# Designing a minibinder against an HTH cro/C1-type domain

The chemical problem at this site is that much of it is comfortable in water. Glutamines, lysines and arginines surround a few exposed aromatic rings, so a binder has to cover those rings while replacing the hydrogen bonds that the polar groups give up on burial.

The target is an HTH cro/C1-type domain-containing protein from Alphaproteobacteria, and the sequence shown may be just one domain of it: MKHPVDIHVGSRIRQRRWMTGVTQQQLAEKVGIKFQQIQKYETGMNRVSASRLWDIAEALDVTISFFFEGLDTEAATGEDAQRDFMTDREAMELIRSYYAIPEAQRRRLFELARVLSDVA

The starting design is a 66-residue minibinder with four strands, a helix and an aspartate-rich tail: SSYDSPYGYKVYRFEPEERLPLIETIRLAYRLARENGKDAISLDIMPNGITEIFVYNADDDDDDDD

Co-folded model of the target and the binder:
Amino acid sequence: MKHPVDIHVGSRIRQRRWMTGVTQQQLAEKVGIKFQQIQKYETGMNRVSASRLWDIAEALDVTISFFFEGLDTEAATGEDAQRDFMTDREAMELIRSYYAIPEAQRRRLFELARVLSDVA
Amino acid sequence: SSYDSPYGYKVYRFEPEERLPLIETIRLAYRLARENGKDAISLDIMPNGITEIFVYNADDDDDDDD
């Protein structure tokens, strides 16, 4: 069960990483862990220990407080956070399933996804 | 370019000039997984245009609680 703070911290890690042009593998190397751990932190699947968050902050050249900024306003402006929240793992599962479908049916699924994004 | 991780996965990094449509990138990722005897893929597609494709075994993804 994911805590909202862990989700927020993960999205902040991803945002800062993107800002600085650091890839998941590059961050993983700087911290000394697998890329999968970085992905799970960014999606909020795994909690980030204090010491690990310290290492990530140093690698991304921010203070730890950066990862907690915006918690009190997140509910009001959450669309990009929701998109980030759905990111690597869910997107990869969806794409894997999409690619397993015959080409003609893939086009129909793609059209459905576009319609759903318009209605939502 | 490619890189063999000490953790047993392989990473393929693509510069912005090498960027493919998403569907083609996914097809490439599964082909690369197959070529390396791996059963799982992951993608890191960055706004700056750099893409990393990770190919790995799903069994290796279950021990990351610390």
């Amino acid at each position: 069960m994911k805590h909202p703070v862990d989700i927020h911290v993960g999205s902040r890690i991803r945002q800062r990483r993107w800002m600085t042009g650091v890839t998941q593998q590059q961050l993983a190397e700087k911290v000394g862990i697998k890329f999968q751990q970085i992905q799970k932190y960014e999606t909020g699947m795994n909690r980030v220990s204090a010491s690990r968050l310290w290492d990530i902050a140093e690698a991304l050249d921010v203070t730890i407080s950066f990862f907690f900024e915006g918690l009190d306003t997140e509910a009001a402006t959450g669309e990009d956070a929701q998109r980030d929240f759905m990111t690597d793992r869910e997107a990869m599962e969806l794409i894997r399933s999409y690619y397993a479908i015959p080409e003609a049916q893939r086009r129909r699924l793609f059209e459905l996804a576009r319609v759903l994004s318009d209605v939502a | 370019s490619s890189y063999d991780s000490p953790y047993g996965y392989k990473v393929y990094r693509f510069e912005p000039e090498e960027r493919l449509p998403l569907i083609e990138t996914i097809r490439l990722a599964y082909r690369l997984a197959r070529e390396n005897g791996k059963d799982a893929i992951s993608l890191d597609i960055m706004p700056n245009g750099i893409t990393e494709i990770f190919v790995y075994n799903a069994d290796d993804d279950d021990d990351d609680d610390d």

All structures and binding outcomes here come from prediction, and none has been measured. Each variant is built on, and compared with, the best design so far, which I call the template. Changes are always in the binder.

## The sheet and its surroundings

Tyr9Val/Asp60Gln gives a large predicted loss. In the template, Tyr9 on strand 2 lies against the target's Gln25, Lys34 and Phe35, hydrogen bonding to Gln25 and the Phe35 backbone. Valine keeps only the packing on Phe35, and the binder's Glu52 also loses its hold on Gln25. In the tail, Gln60 still bonds to Lys34 through its own backbone, so the missing tyrosine ring and hydroxyl are the likelier cause.

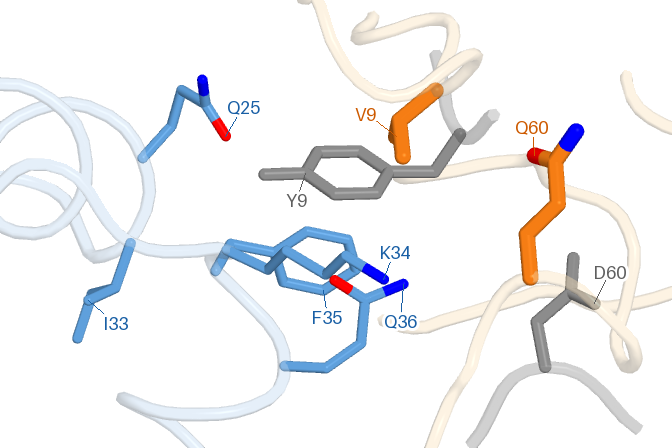
Tyr9Val/Asp60Gln beside target Gln25, Lys34 and Phe35, with old side chains gray, new ones orange and target residues blue. The close-ups each come from a single predicted structure, whose polar contacts are dashed; the text follows the consensus of the predictions, so the two can differ.

Tyr30Arg/Asp44Gln underperforms in silico. Position 30, on the helix, has no steady target contact with either residue. Asp44 on strand 3 forms a salt bridge with the target's Arg17, packs on Gln24 and bonds to its backbone. Glutamine keeps the Gln24 contacts and adds a hydrogen bond there, but the salt bridge goes and the binder shifts. A neutral amide is probably a poor substitute for that charge.

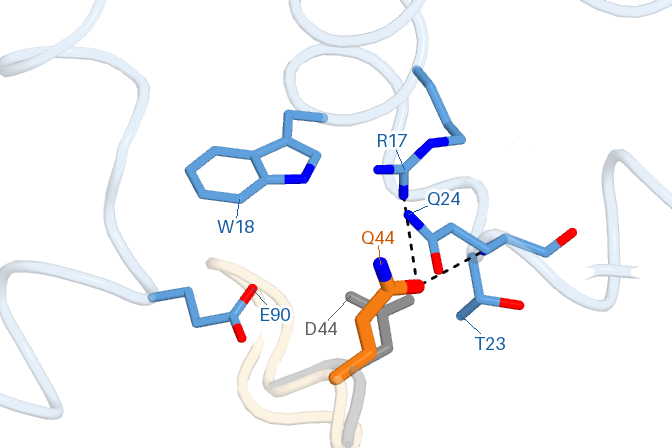
Asp44Gln in overlaid poses, near target Arg17, Trp18, Thr23 and Gln24.

Arg27Met/Asp66Arg is computed to be about neutral, and the template stays. Helix position 27 makes no steady contact before or after. Asp66, at the tip of the tail, only grazes the target's Arg52, and arginine finds no lasting partner. The pose moves, but little contact was at stake at either position.

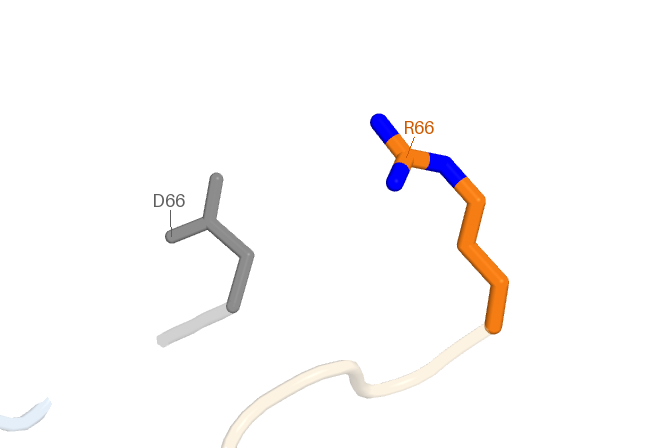
Asp66Arg in overlaid poses, with no target residue close enough to draw.

Leu43Ser/Glu52Ser gives a predicted gain and becomes the template. Leu43 on strand 3 hardly reaches the target's Gln39, whereas Ser43 bonds to it through its backbone. On strand 4, Glu52 had packed against and hydrogen bonded to the target's Thr23 and Gln25, while serine just brushes Thr23. Smaller side chains may let the sheet settle closer, or spare the cost of partly burying a carboxylate. Neither change is tested alone, so the credit belongs to the pair.

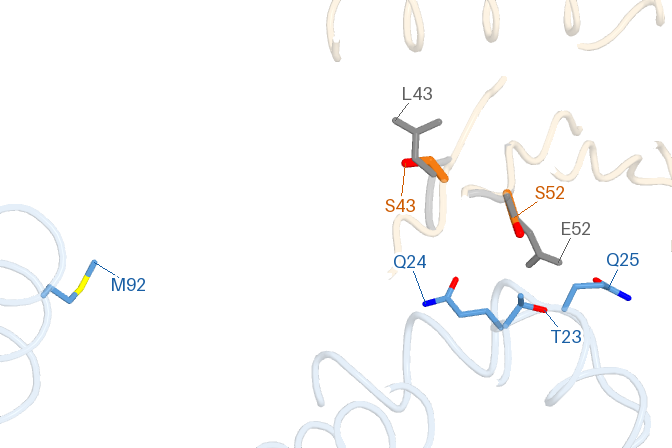
Leu43Ser/Glu52Ser near target Thr23, Gln24 and Gln25.

## Charged contacts and the Trp18 patch

Asp44Leu/Asp61Phe is computed to be strongly unfavorable, and no reliable binding pose emerges. In the template, Asp44 pairs with the target's Arg17, while Asp61 in the tail pairs with Lys40 and rests on Gln36. Hydrocarbon side chains can form neither salt bridge, which plausibly leaves those positive charges poorly compensated.

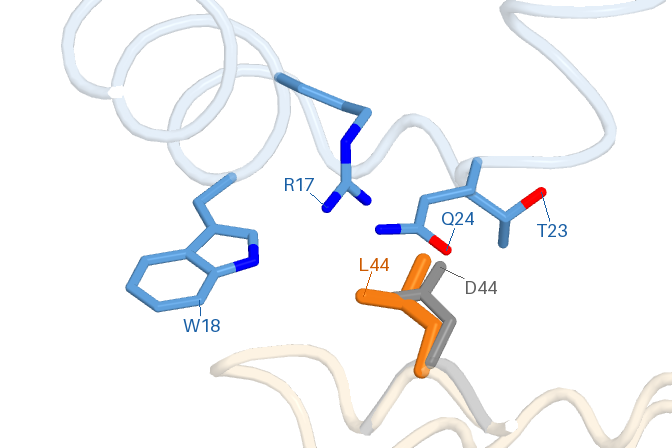
Asp44Leu laid onto the template's pose, near target Arg17 and Gln24.

For Arg13Met/Asn48Asp, the predicted effect is negative. Arg13 on strand 2 skims the target's Thr23 and Gln26, and Asn48 in a loop skims Gln26's side of the site at Gly21. Neither replacement holds a steady contact, and the pose shifts. Such faint contacts do little to explain the loss, although the pair also makes an already acidic binder more negative.

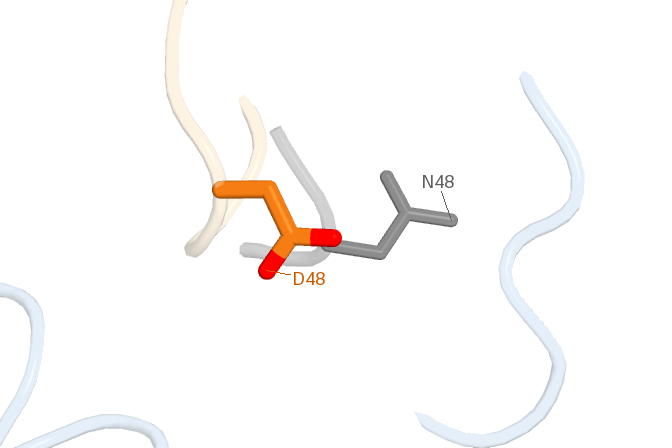
Asn48Asp in overlaid poses, with no target residue near enough to show.

Val11Phe/Met46Tyr is predicted to diminish binding sharply, leaving the binder without a well-defined position. Val11 on strand 2 normally rests on the target's Gln25, and Met46 on strand 3 spreads across Trp18, Gly21, Val22 and Thr23. Methionine can bend to follow such a surface. Rigid aromatic rings may be too bulky at either or both positions.

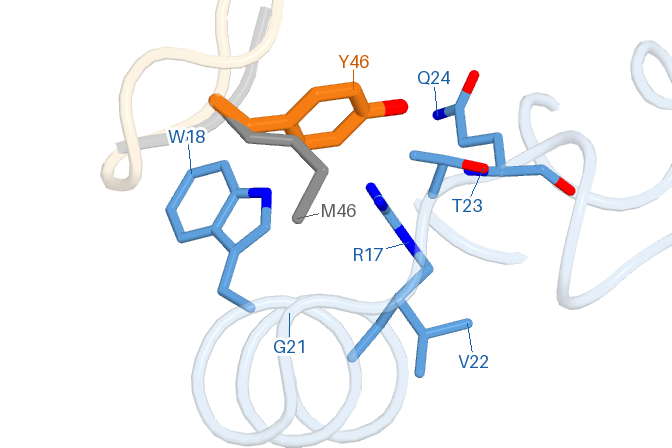
Met46Tyr laid onto the template's pose, beside target Trp18, Gly21, Val22 and Thr23.

## The face opposite Gln25 and Phe35

With Tyr9Met/Tyr56Phe, the predicted loss is large and the docking becomes uncertain. Methionine offers neither the flat ring nor the hydroxyl with which Tyr9 engages the target's Gln25 and Phe35. Tyr56 on strand 4 only packs on Phe35, which phenylalanine should also manage, so I suspect position 9.

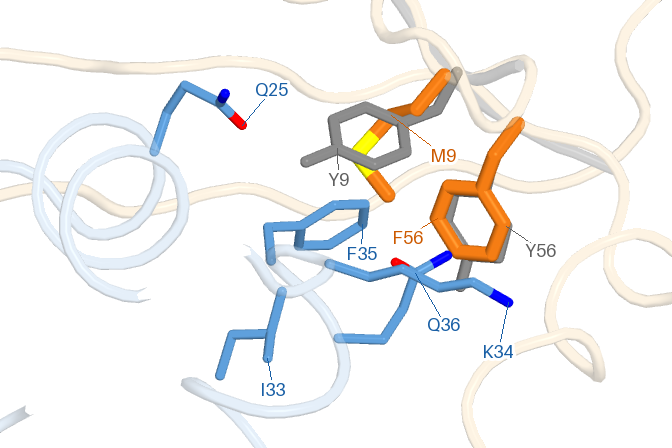
Tyr9Met/Tyr56Phe laid onto the template's pose, near target Gln25, Lys34 and Phe35.

Met46Phe/Phe54Met underperforms badly in silico. Phe46 still reaches the target's Trp18, Gly21 and Thr23 but misses Val22, while Met54 on strand 4 covers Gln25 and Phe35 as Phe54 did. The binder moves, gaining packing from Tyr9 to Gln36 and from Asp44 to Thr23. However, its Tyr3 leaves Gln25 and Glu29, and Ser43 loses the bond to Gln39. The same hydrophobic side chains in exchanged places apparently make a poorer fit.

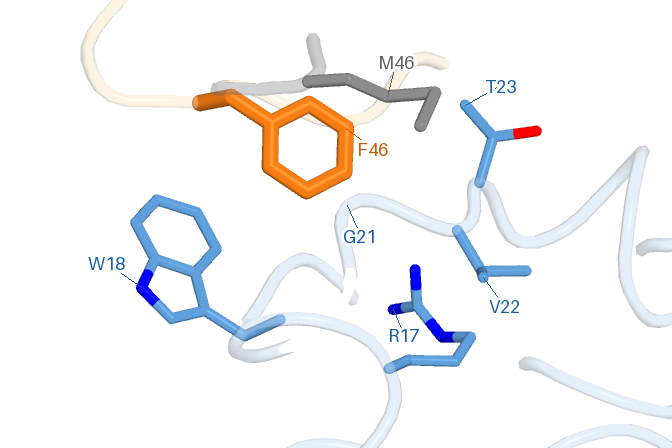
Met46Phe in overlaid poses, beside target Trp18, Gly21, Val22 and Thr23.

The predicted effect of Tyr3Leu/Phe54Ile is strongly negative, with no dependable pose. In the template, Tyr3 on strand 1 lies against the target's Gln25 and Glu29, and Phe54 against Gln25 and Phe35. Branched aliphatic side chains keep the hydrophobicity but lack the broad, flat faces that probably suit the glutamine and the target's ring.

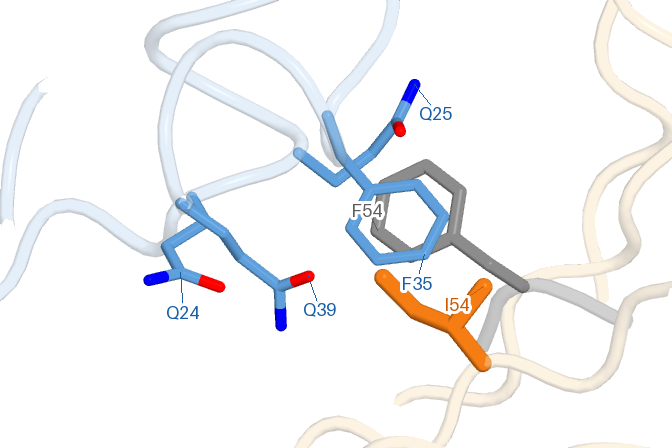
Phe54Ile near target Gln24, Gln25, Phe35 and Gln39.

Ser42Tyr/Phe54Arg also brings a large predicted loss, and the complex cannot be modelled with confidence. Ser42 on strand 3 tucks against the target's Phe35 and hydrogen bonds to Gln39, in a space that may be too tight for tyrosine. Arginine at 54 would put a charge where a nonpolar ring covered Phe35. Either could be enough to unseat the binder.

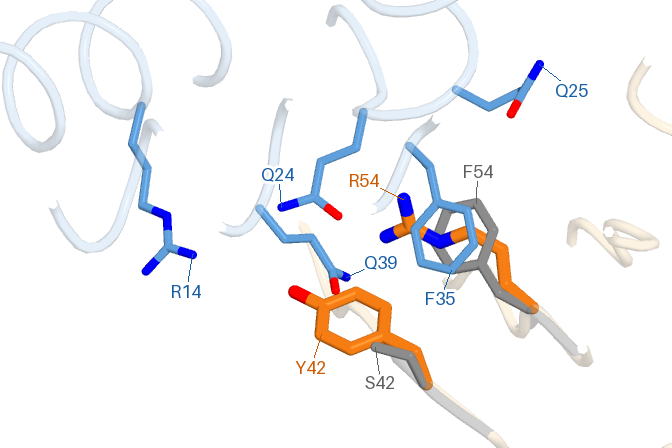
Ser42Tyr/Phe54Arg laid onto the template's pose, near target Gln25, Phe35 and Gln39.

## The loops and the strands beside them

Tyr7Gln/Asp63Asn is computed to be unfavorable. Tyr7, in a loop, bonds to the backbone of the target's Gly32 and packs on Ile33 and Lys34, but glutamine retains only the Lys34 contact. In the tail, Asp63 has a salt bridge to the target's Lys40 and a hydrogen bond to Asn46, both of which asparagine loses. The pose shifts, and either change could account for the decline.

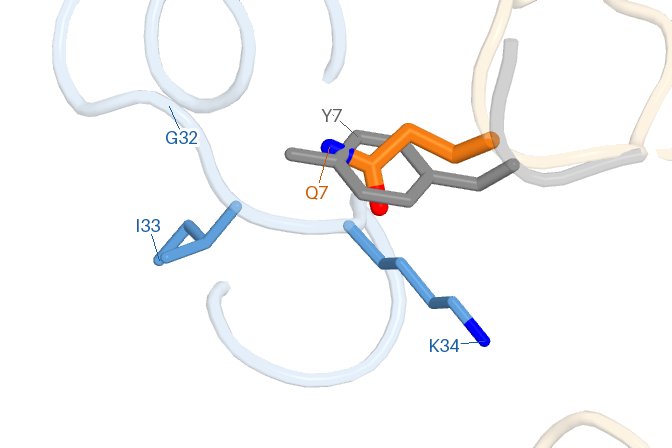
Tyr7Gln in overlaid poses, beside target Gly32, Ile33 and Lys34.

Tyr9Asn/Asp66Asn is predicted to diminish binding greatly. Asn9 touches only the target's Phe35, giving up the tyrosine's hydrogen bonds and its packing on Gln25 and Lys34, and the binder moves. Position 66 has no steady contact in either form. Polarity alone seems insufficient at position 9, presumably because asparagine lacks the reach and surface of tyrosine.

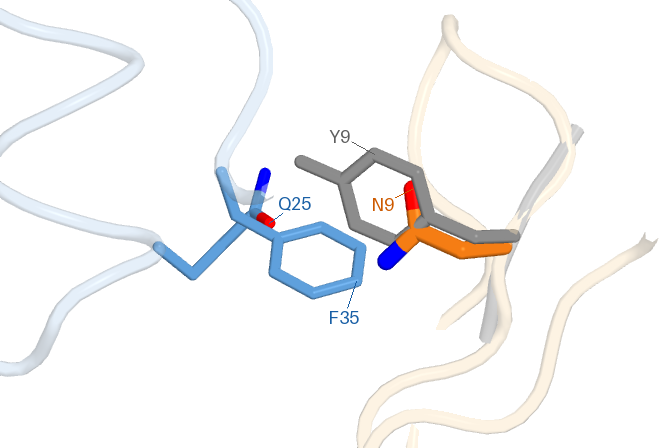
Tyr9Asn in overlaid poses, near target Gln25 and Phe35.

Tyr3Met/Pro47Ala shows a large predicted loss and yields no trustworthy pose. It removes the ring that lies on the target's Gln25 and Glu29, together with the loop proline that rests on Trp18. Proline packs well against aromatic rings and stiffens a loop, so alanine could cost both contact and shape, though the two changes cannot be separated here.

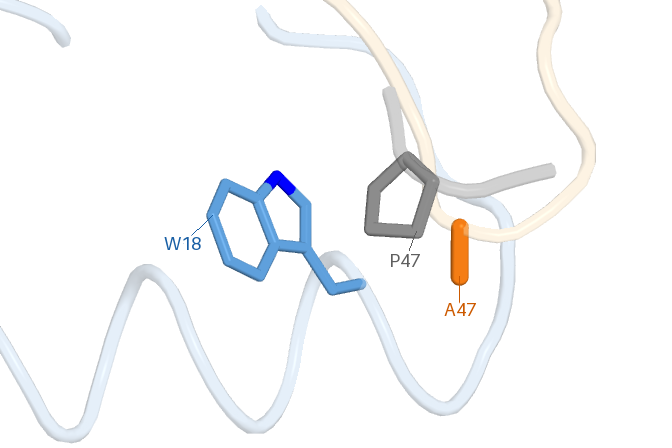
Pro47Ala laid onto the template's pose, next to target Trp18.

Phe54Tyr/Asp60Trp is computed to be highly unfavorable. Tyr54 keeps the packing on the target's Gln25 and Phe35 and adds a hydrogen bond to the Gln25 backbone. Trp60 packs on Lys34 and Gln36 in place of a backbone bond to Lys34. Meanwhile, the binder's Tyr9 loses its hydrogen bonds and its packing on Gln25. The new contacts appear to come at the expense of more valuable ones.

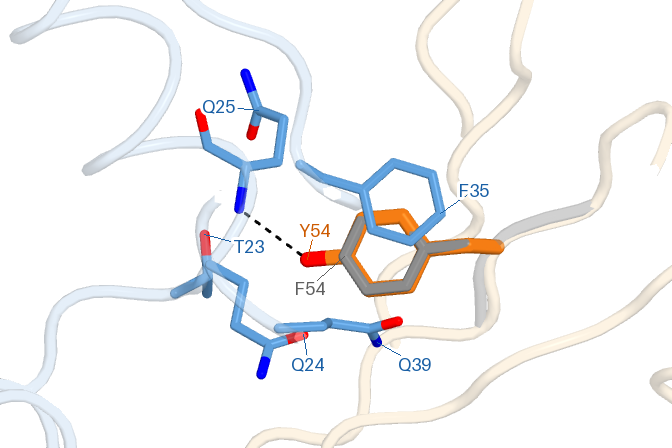
Phe54Tyr in overlaid poses, near target Gln25, Phe35 and Gln39.

Tyr9Leu/Ser42Leu falls far below the template in silico, without a settled binding mode. Both original residues combine packing on the target's Phe35 with hydrogen bonding, Tyr9 to Gln25 and the Phe35 backbone, and Ser42 to Gln39. Leucine side chains cannot supply those bonds, and the one at 42 may also crowd the interface.

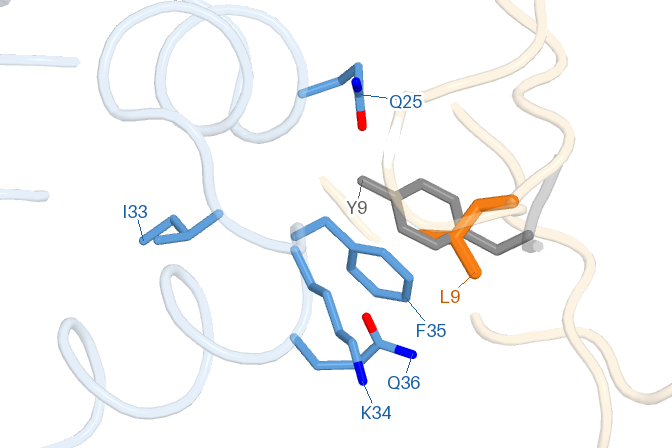
Tyr9Leu laid onto the template's pose, near target Gln25, Lys34 and Phe35.

## The tail and strand 3

Asp62His/Asp66Asn is predicted to boost binding, and both changes join the template. Asp62 had a salt bridge to the target's Lys34, whereas His62 bonds to that lysine through its backbone. Asn66 has no steady partner, and the binder's Tyr3 slips off Glu29. These contacts do not readily explain the gain. Thinning the tail's negative charge may reduce repulsion within it, provided that the aspartates serving the target's Lys40 remain.

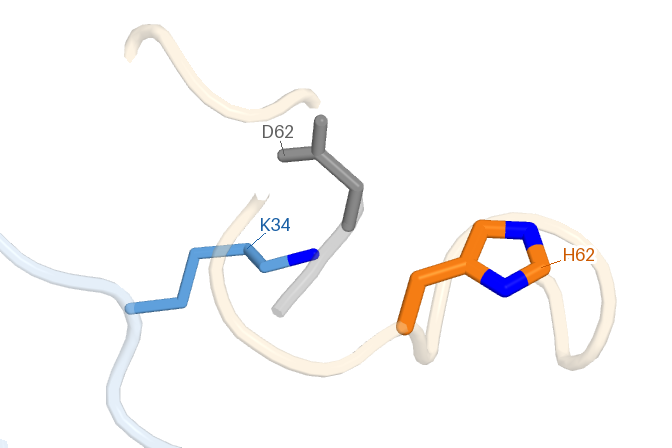
Asp62His beside target Lys34.

For Asp44Lys/Asp63Gly, the predicted effect is severely negative, and no convincing pose remains. Lysine puts a positive charge where Asp44 paired with the target's Arg17. Glycine removes the tail's side-chain links from position 63 to the target's Lys40 and Asn46, and probably loosens the chain. The result fits the other variants that remove either aspartate.

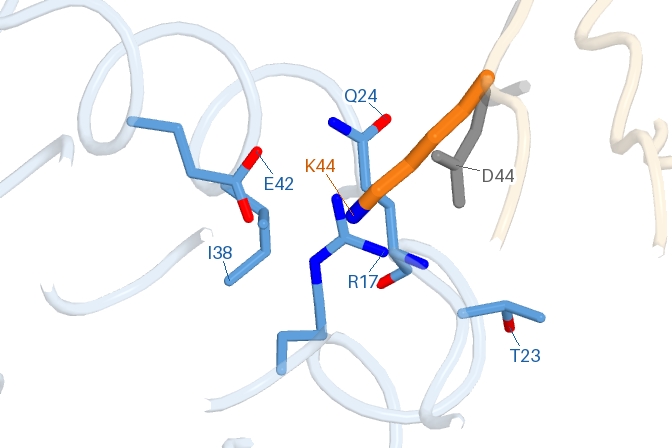
Asp44Lys laid onto the template's pose, near target Arg17, Thr23 and Gln24.

Ile23Glu/Ser42Ala comes out as a predicted loss. Ala42 still packs on the target's Phe35 but cannot hydrogen bond to Gln39, and the pose shifts, suggesting that small size alone is not enough. The binder's position 23 has no steady target contact, although replacing isoleucine with a charge could disturb the packing of its helix.

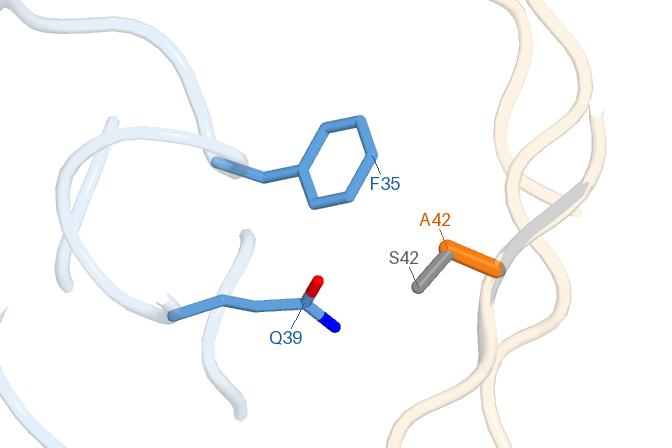
Ser42Ala beside target Phe35 and Gln39.

## The design as a whole

The best design carries Leu43Ser/Glu52Ser/Asp62His/Asp66Asn. It shows a large predicted gain over the start, and its interface is modelled with confidence.

Its sequence is: SSYDSPYGYKVYRFEPEERLPLIETIRLAYRLARENGKDAISSDIMPNGITSIFVYNADDDHDDDN

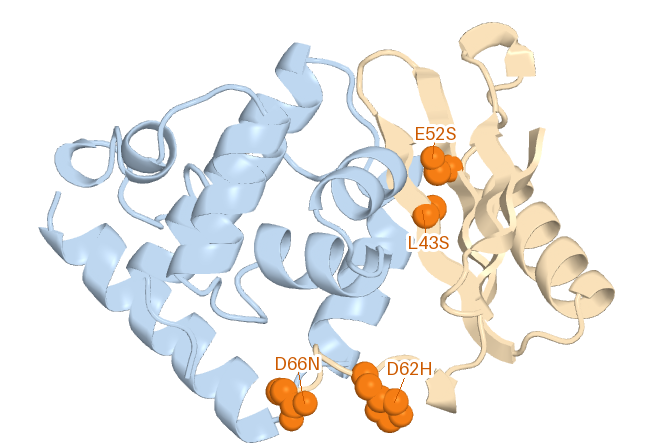
The final complex, with the target pale blue, the binder pale orange and side chains that differ from the start as orange spheres.

## What this target wants from a binder

Because the changes come in pairs, preferences at single positions are inferences. The predictions favor an aromatic face over the target's Gln25 and Phe35, built from the binder's Tyr3, Tyr9, Phe54 and Tyr56, with Val11 alongside and Tyr7 covering Gly32 to Lys34. The clearest case is Tyr9, whose ring packs while its hydroxyl offers hydrogen bonding. Every variant replacing Tyr9 or Phe54 gives a large predicted loss.

On strand 3, the models favor a small hydroxyl side chain at 42 for the target's Gln39 and a carboxylate at 44 for Arg17. Flexible Met46 and the adjoining Pro47 suit the Trp18 patch. Serines at 43 and 52 are favored together, with the backbone of 43 also reaching Gln39.

In the tail, the predictions favor keeping acids that meet the target's basic residues. Asp61 and Asp63 pair with Lys40, and the untested Asp64 pairs with Arg52. Positions 62 and 66 can give up their charge, and Lys34 is served by backbone bonds from 60 and 62.

The things to avoid, on this computed evidence, are bulk at 42, rigid rings at 46, loss of the charge at 44 or 63, and non-aromatic substitutes at 3, 7, 9 and 54. Be wary too of any new contact that pulls the binder's Tyr9 away from the target's Gln25.